Substitutions in a minibinder against a Bacillales zinc finger CGNR domain-containing protein

Target sequence: MEYYNELWFSFTFDLLNSYDPYYEEPERLDSPEQLNNLLQKYGVLCDETVALKELTAVRAYRDRLRDLIISGSDEQLGEFLTESELRSPLRPRLNAQGDGNFRYVYNPPDKNTGSLADRILAVCSRTLGRELTLYGRPRLKVCVSDPCREIFSDHSKNGLQRFCSKRCSTRYHVKKHRESQ

Starting binder sequence: DDEEERERLRRKSFKSFLLQLKIHFRTELKEFLRELKRDIKEEEEDGPNEEGIRDLIRLIEDDFQEFVKRVAKFLKLRMRDFRQQQAELERRR

Folding the sequences together gives this model.
Amino acid sequence: MEYYNELWFSFTFDLLNSYDPYYEEPERLDSPEQLNNLLQKYGVLCDETVALKELTAVRAYRDRLRDLIISGSDEQLGEFLTESELRSPLRPRLNAQGDGNFRYVYNPPDKNTGSLADRILAVCSRTLGRELTLYGRPRLKVCVSDPCREIFSDHSKNGLQRFCSKRCSTRYHVKKHRESQ
Amino acid sequence: DDEEERERLRRKSFKSFLLQLKIHFRTELKEFLRELKRDIKEEEEDGPNEEGIRDLIRLIEDDFQEFVKRVAKFLKLRMRDFRQQQAELERRR
Repeated sequence: MEYYNELWFSFTFDLLNSYDPYYEEPERLDSPEQLNNLLQKYGVLCDETVALKELTAVRAYRDRLRDLIISGSDEQLGEFLTESELRSPLRPRLNAQGDGNFRYVYNPPDKNTGSLADRILAVCSRTLGRELTLYGRPRLKVCVSDPCREIFSDHSKNGLQRFCSKRCSTRYHVKKHRESQ
Repeated sequence: DDEEERERLRRKSFKSFLLQLKIHFRTELKEFLRELKRDIKEEEEDGPNEEGIRDLIRLIEDDFQEFVKRVAKFLKLRMRDFRQQQAELERRR
């Protein structure tokens, strides 16, 4: 069994949702410092200096991932995630749990396997791959509460979640009520 | 000696944990303020009315509830990560 890394989950979705044109300041990753803050927040590859070229590459990867999730075929998404991990391989470790059970834990790629941006993409690709294998493509959704464009993973029991948050559910239903009057 | 080195590493791990907590709180607060500003702007554009004010209060309550949920979630995640780091340092005995 592979360890479910909730910090990598939160990091990956914060990255995917770091650009939103609805806000006055739409780009949350507008400097190397802001990318460093995101990495530090989740303890992901946070012992390195972030260069401007790495920031540029990370934003491009984020945008590509969003496009693939929203409109790419299953094959296109799967091939991109696979290639990303092959380019900068994660480091498996088999950890004893203390009760005779073991779990795989994956560490980020070594510094010598690729750029910071490539290694960040590998972390995100493992995370998305785990979401896809556990829950399937239909549960990787975009919030339907216009103008929200948050990508989220539907972990609900029935798989019928439509909104990334209660706030977006409230906004949607308020608008529908006003339109019916 | 070995015990002195282990204690140094434990203190370094603790300082890192505190830094990550500070960053988590700061960034979640910043996101909450962004959501609050958006809620106010959307309602301002719709114009003043009693129903609109009730809707705004409801959205602010939802934003605040979401903030509390996110903070509570990552406090649990940070504590678990810190405990794992401390356990690993103990195994070096």

All structures and outcomes here were computed, and none was confirmed by experiment.

The first trial changed Glu31 to Asp in binder helix 1, where the glutamate lay against target Arg28 and formed a salt bridge with it. Predicted affinity increased relative to the starting sequence, and the variant became the parent sequence. The shorter acid kept the salt bridge without the packing, while binder Glu42 lost a hydrogen bond to target Tyr22. These contacts did not explain the gain.

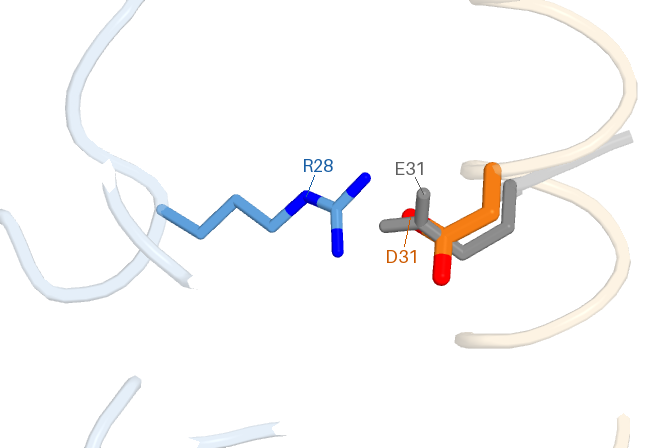
Glu31 to Asp near target Arg28, with the old side chain gray, the new one orange and target residues blue. These views use one predicted model apiece and draw its polar contacts as dashes; a bond that most other predictions lack is treated as absent in the text.

The next trial combined Arg34 to Lys and Lys37 to Val in helix 1. Arg34 had rested on target Tyr23 and Arg28, despite the latter's like charge, and hydrogen bonded to the Glu25 backbone. Lys37 had paired with target Glu24. This binder was predicted to stick worse than the parent sequence. Lys34 only grazed Glu25, and Val37 made no stable contact. Either substitution could have loosened the hold on this target loop.

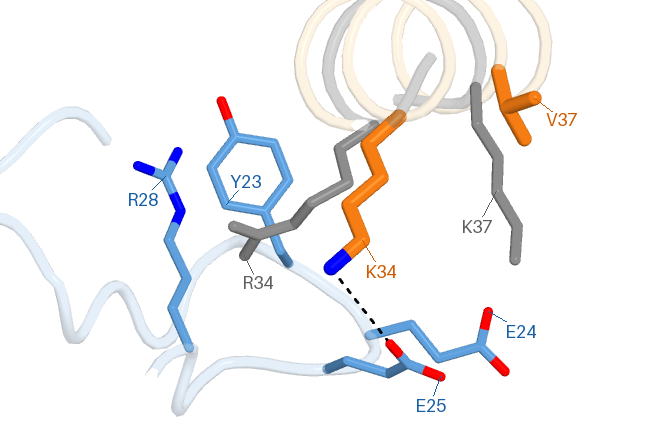
Arg34 to Lys and Lys37 to Val near target Tyr23, Glu24, Glu25 and Arg28.

Arg34 to Lys was then tried with Glu43 to Asp in helix 1 and Asp55 to Glu in helix 2. Both original acids formed salt bridges with target Arg178, and Asp55 also touched Val174. Predicted affinity worsened sharply. The new acids kept those contacts, while Lys34 retained Tyr23 but lost the Arg28 packing and the Glu25 hydrogen bond. Preserving every charge was apparently not enough, though no single substitution could be blamed.

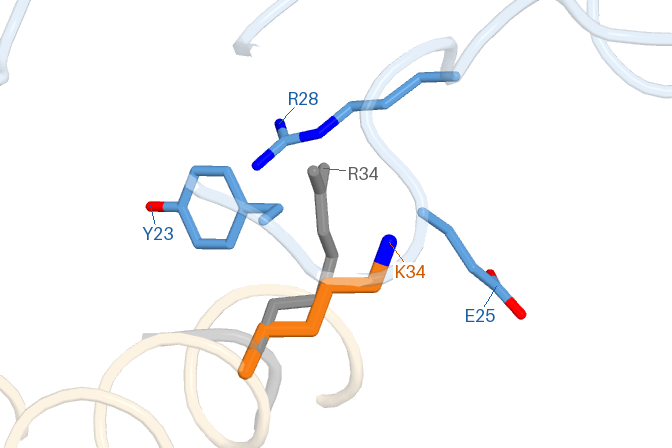
Arg34 to Lys near target Tyr23, Glu25 and Arg28.

Ile23 to Phe replaced a helix 1 residue nestled against target Asn37, Gln40 and Lys41. Modelled affinity decreased relative to the parent sequence. Phenylalanine reached Asn37 and Gln40 but not Lys41, suggesting that a flat ring fitted this helical surface less well than a compact, branched side chain.

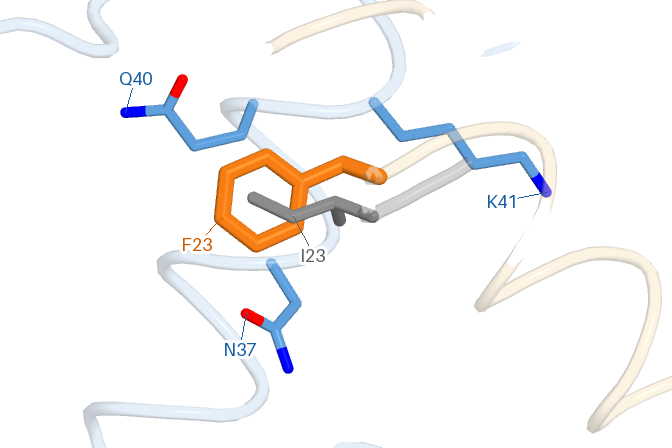
Ile23 to Phe near target Asn37, Gln40 and Lys41.

Phe74 to Glu altered a helix 2 residue that leaned on target Lys41. The resulting binder was expected to hold the target less well than the parent sequence. Glutamate hydrogen bonded to target Ser10 and touched Tyr42, but formed no salt bridge with Lys41. The new contacts probably could not replace a nonpolar ring covering the lysine's hydrocarbon stem.

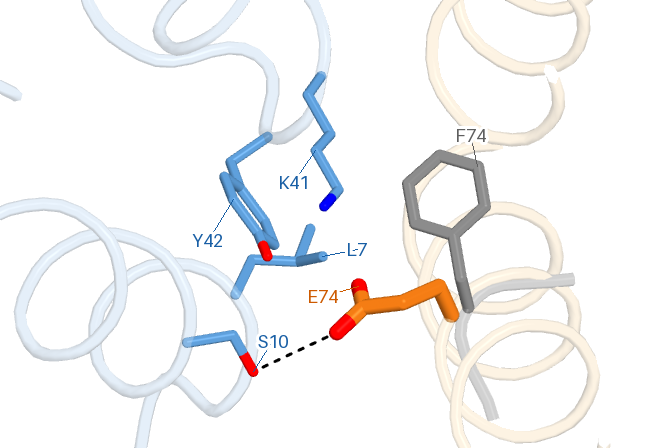
Phe74 to Glu near target Leu7, Ser10, Lys41 and Tyr42.

The following trial was His24 to Tyr, at a helix 1 position that also touched target Lys41. Predicted affinity was about maintained, and the parent sequence stayed unchanged. Tyrosine made the same contact, so the larger ring seemed to be accommodated without adding anything.

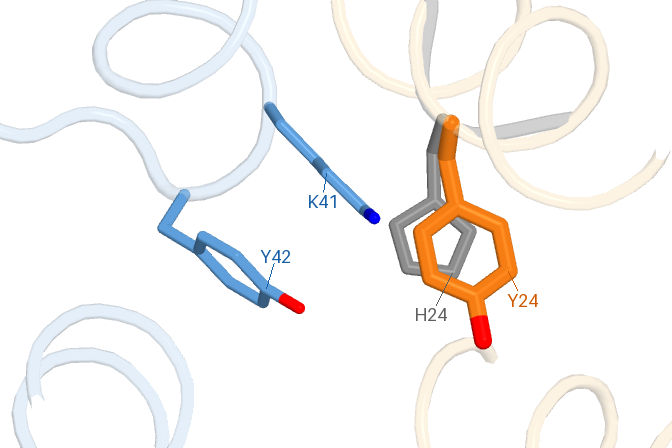
His24 to Tyr near target Lys41 and Tyr42.

Arg38 to Tyr replaced a helix 1 residue that lay on target Tyr23, close to the like charges of Arg167 and Arg171. Computed affinity increased, and this variant became the parent sequence. Tyr38 packed against target Tyr22 and Tyr23 and hydrogen bonded to the Glu24 backbone. Added aromatic contact and relief of repulsion likely outweighed two losses elsewhere: binder Glu35's packing with target Tyr23 and binder Asp62's salt bridge with target Lys166.

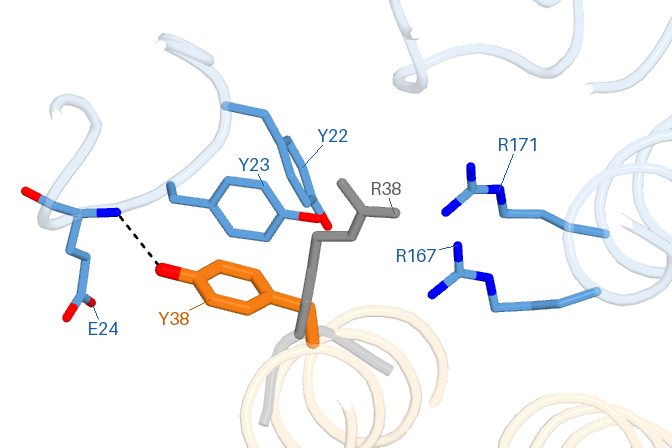
Arg38 to Tyr near target Tyr22, Tyr23, Glu24, Arg167 and Arg171.

Gln84 to His changed a helix 2 residue with no persistent target contact. The binder was predicted to stick about as well as the parent sequence, which was kept. Histidine found no lasting partner either, consistent with a position that contributed little to the interface.

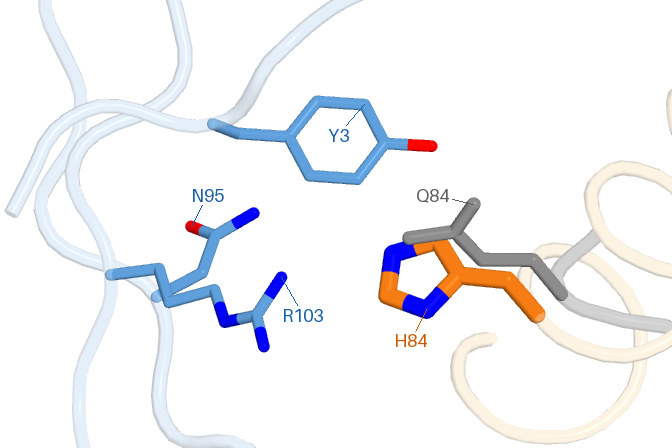
Gln84 to His with target Tyr3, Asn95 and Arg103.

Asp62 to Ala and Arg80 to Ala were made together in helix 2. Asp62 had contacted target Lys166 and Arg167 and hydrogen bonded to Thr170, while Arg80 had rested on target Tyr3. Modelled affinity held roughly level, and the pair was not adopted. Ala62 touched only Thr170, and Ala80 had no consistent contact. The original side chains may have mattered little, although offsetting effects remained possible.

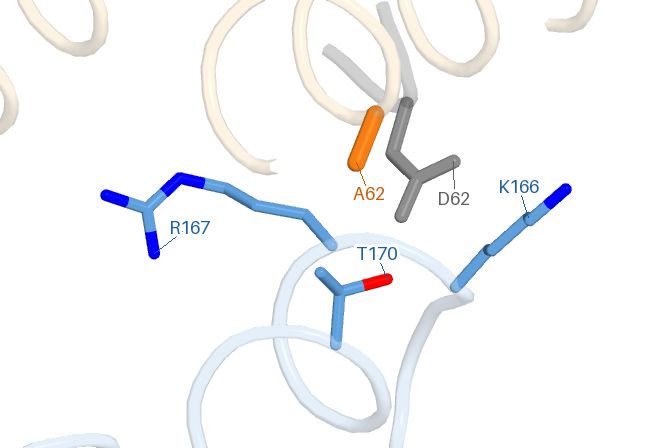
Asp62 to Ala near target Lys166, Arg167 and Thr170.

Leu59 to Asn altered a helix 2 residue seated against target Thr170 and Arg171. Predicted affinity fell below that of the parent sequence. Asparagine merely brushed Thr170. Leucine had probably covered the threonine's methyl group and the arginine's stem in a way that a small polar amide could not.

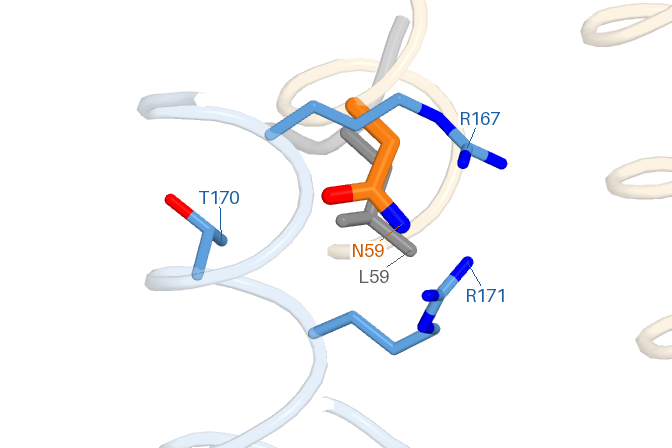
Leu59 to Asn near target Arg167, Thr170 and Arg171.

Gln20 to Gly in helix 1 was paired with Glu66 to Asp in helix 2. Gln20 had only skimmed target Gln40, Gly43 and Cys46, and Glu66 had grazed target Ser165. This binder was expected to stick better than the parent sequence and replaced it. Gly20 lightly touched target Gln40 and Lys41, and Asp66 hydrogen bonded to the target Arg167 backbone. Elsewhere, binder Lys12 paired with target Asp47, binder Leu19 met target Gln40, and binder Arg78 hydrogen bonded to the target Lys41 backbone. The binder's own Lys41 lost a salt bridge to target Glu24. Smaller side chains may have let the helices settle closer, but neither substitution was tested alone.

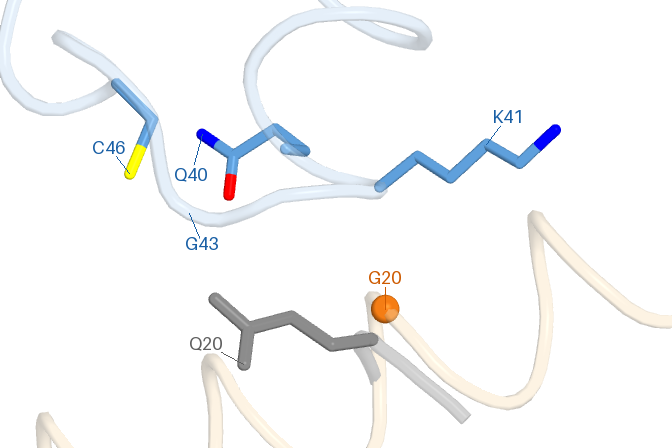
Gln20 to Gly near target Gln40, Lys41, Gly43 and Cys46.

Glu35 to Met removed a helix 1 acid that touched target Tyr23 and Arg167, with a hydrogen bond to the first and a salt bridge to the second. Computed affinity worsened. Methionine kept the packing but neither polar interaction, and binder Asp39 also lost its salt bridge to Arg167. That arginine probably favored acidic surroundings over a nonpolar neighbor.

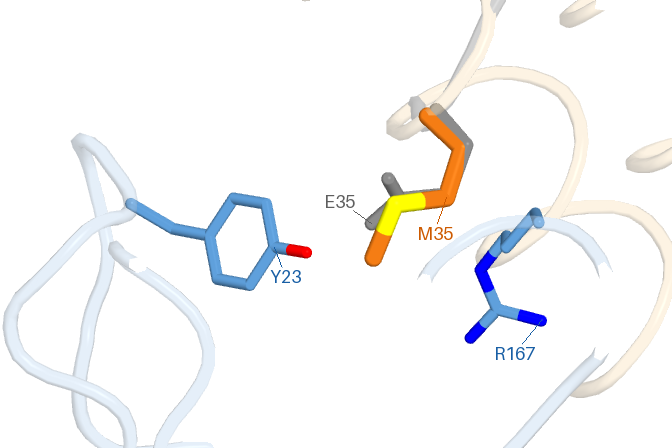
Glu35 to Met near target Tyr23 and Arg167.

Arg34 to Lys was next tried alone. The arginine now rested on target Tyr23, still close to Arg28. Predicted affinity decreased relative to the parent sequence. Lysine made similar contacts, but binder Lys37 lost its salt bridge to target Glu24, and binder Tyr38 traded target Tyr23 for Pro147. Arginine's broad, flat end may have helped position these neighbors, which could also account for part of the two earlier declines involving Lys34.

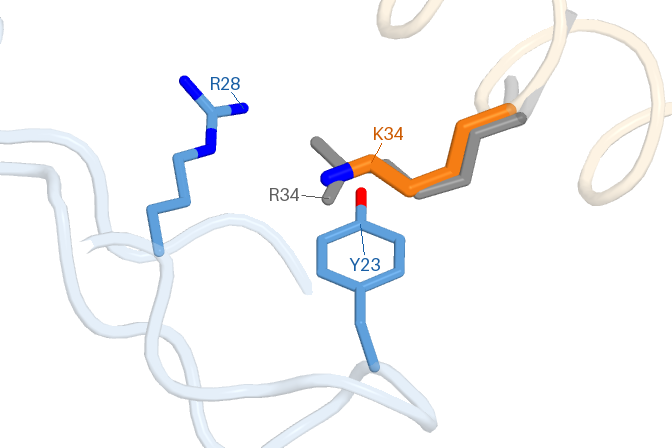
Arg34 to Lys near target Tyr23 and Arg28.

Ser16 to Gln, His24 to Met and Glu35 to Asp were combined in helix 1. Ser16 had lightly touched target Gln40 and Cys46, His24 had lain against target Lys41, and Glu35 had engaged target Tyr23 and Arg167 as before. The binder was predicted to stick better and became the parent sequence. Gln16 hydrogen bonded to target Asp47, Met24 kept the Lys41 contact, and binder Arg78 gained a hydrogen bond to the target Gln40 backbone. Asp35 gave up Tyr23 and the salt bridge, but stayed against Arg167 with a backbone hydrogen bond. Unlike methionine, it kept a negative charge there. The new hydrogen bonds may have helped, though credit could not be divided among the substitutions.

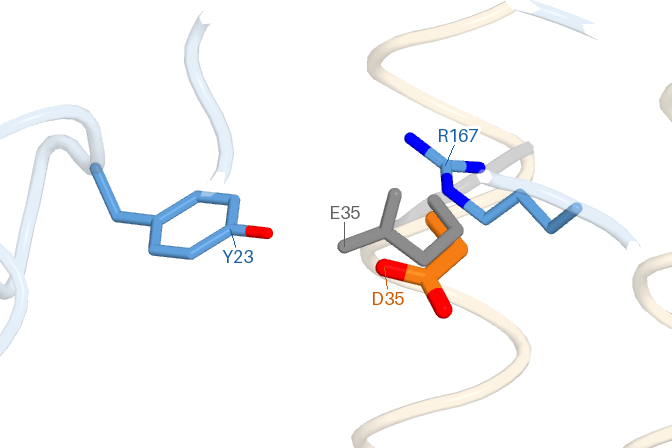
Glu35 to Asp near target Tyr23 and Arg167.

Asp39 to Trp replaced a helix 1 acid that formed a salt bridge with target Arg167. Modelled affinity worsened. Tryptophan lay against the arginine, while binder Asp35 lost its packing there. The bulky ring probably disturbed its neighbor and made a poor substitute for the charge pair.

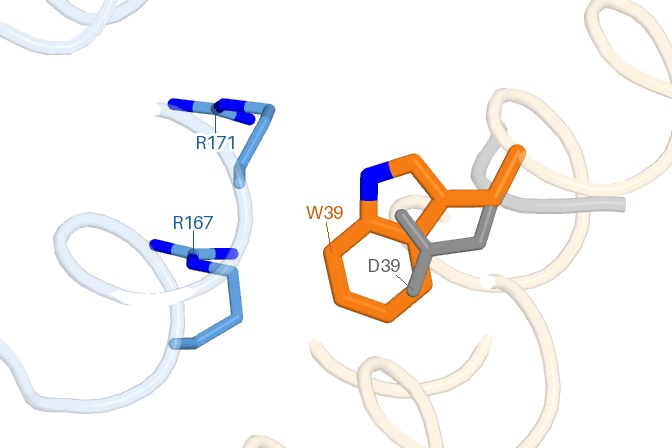
Asp39 to Trp near target Arg167 and Arg171.

The best design overall carried Ser16 to Gln, Gln20 to Gly, His24 to Met, Glu31 to Asp, Glu35 to Asp, Arg38 to Tyr and Glu66 to Asp. It was predicted to bind far better than the starting binder, with a confidently modelled interface.

Final binder sequence: DDEEERERLRRKSFKQFLLGLKIMFRTELKDFLRDLKYDIKEEEEDGPNEEGIRDLIRLIEDDFQDFVKRVAKFLKLRMRDFRQQQAELERRR

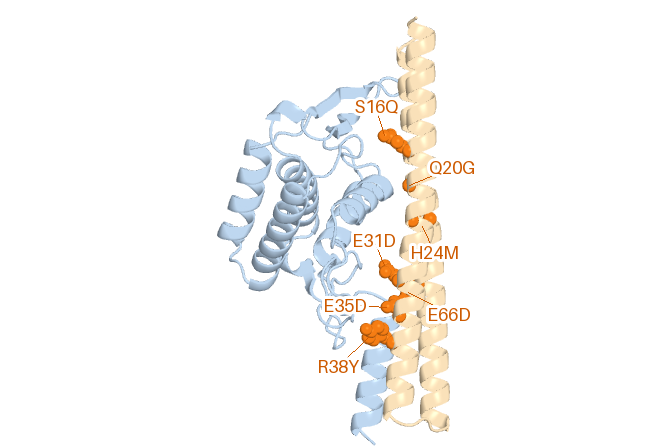
The final complex, with the target pale blue, the binder pale orange and side chains differing from the start shown as orange spheres.

The predictions favored three main features. Around target Gln40 and Lys41, they preferred nonpolar cover from binder Ile23 and Phe74, with position 24 more permissive. At the target loop from Tyr22 to Arg28, they favored a short acid at binder position 31, arginine at 34 and tyrosine at 38. Along the basic target helix from Arg167 to Arg178, they favored acids at binder positions 35 and 39 and a nonpolar leucine at 59, with Glu43, Asp55 and Asp63 supplying further salt bridges. Gln16, Gly20 and Asp66 were supported only in combinations, while positions 62, 80 and 84 appeared tolerant. The predictions argued against a phenyl ring at 23, polar replacements at 59 or 74, nonpolar replacements for the acids beside target Arg167, and treating lysine as equivalent to arginine at 34.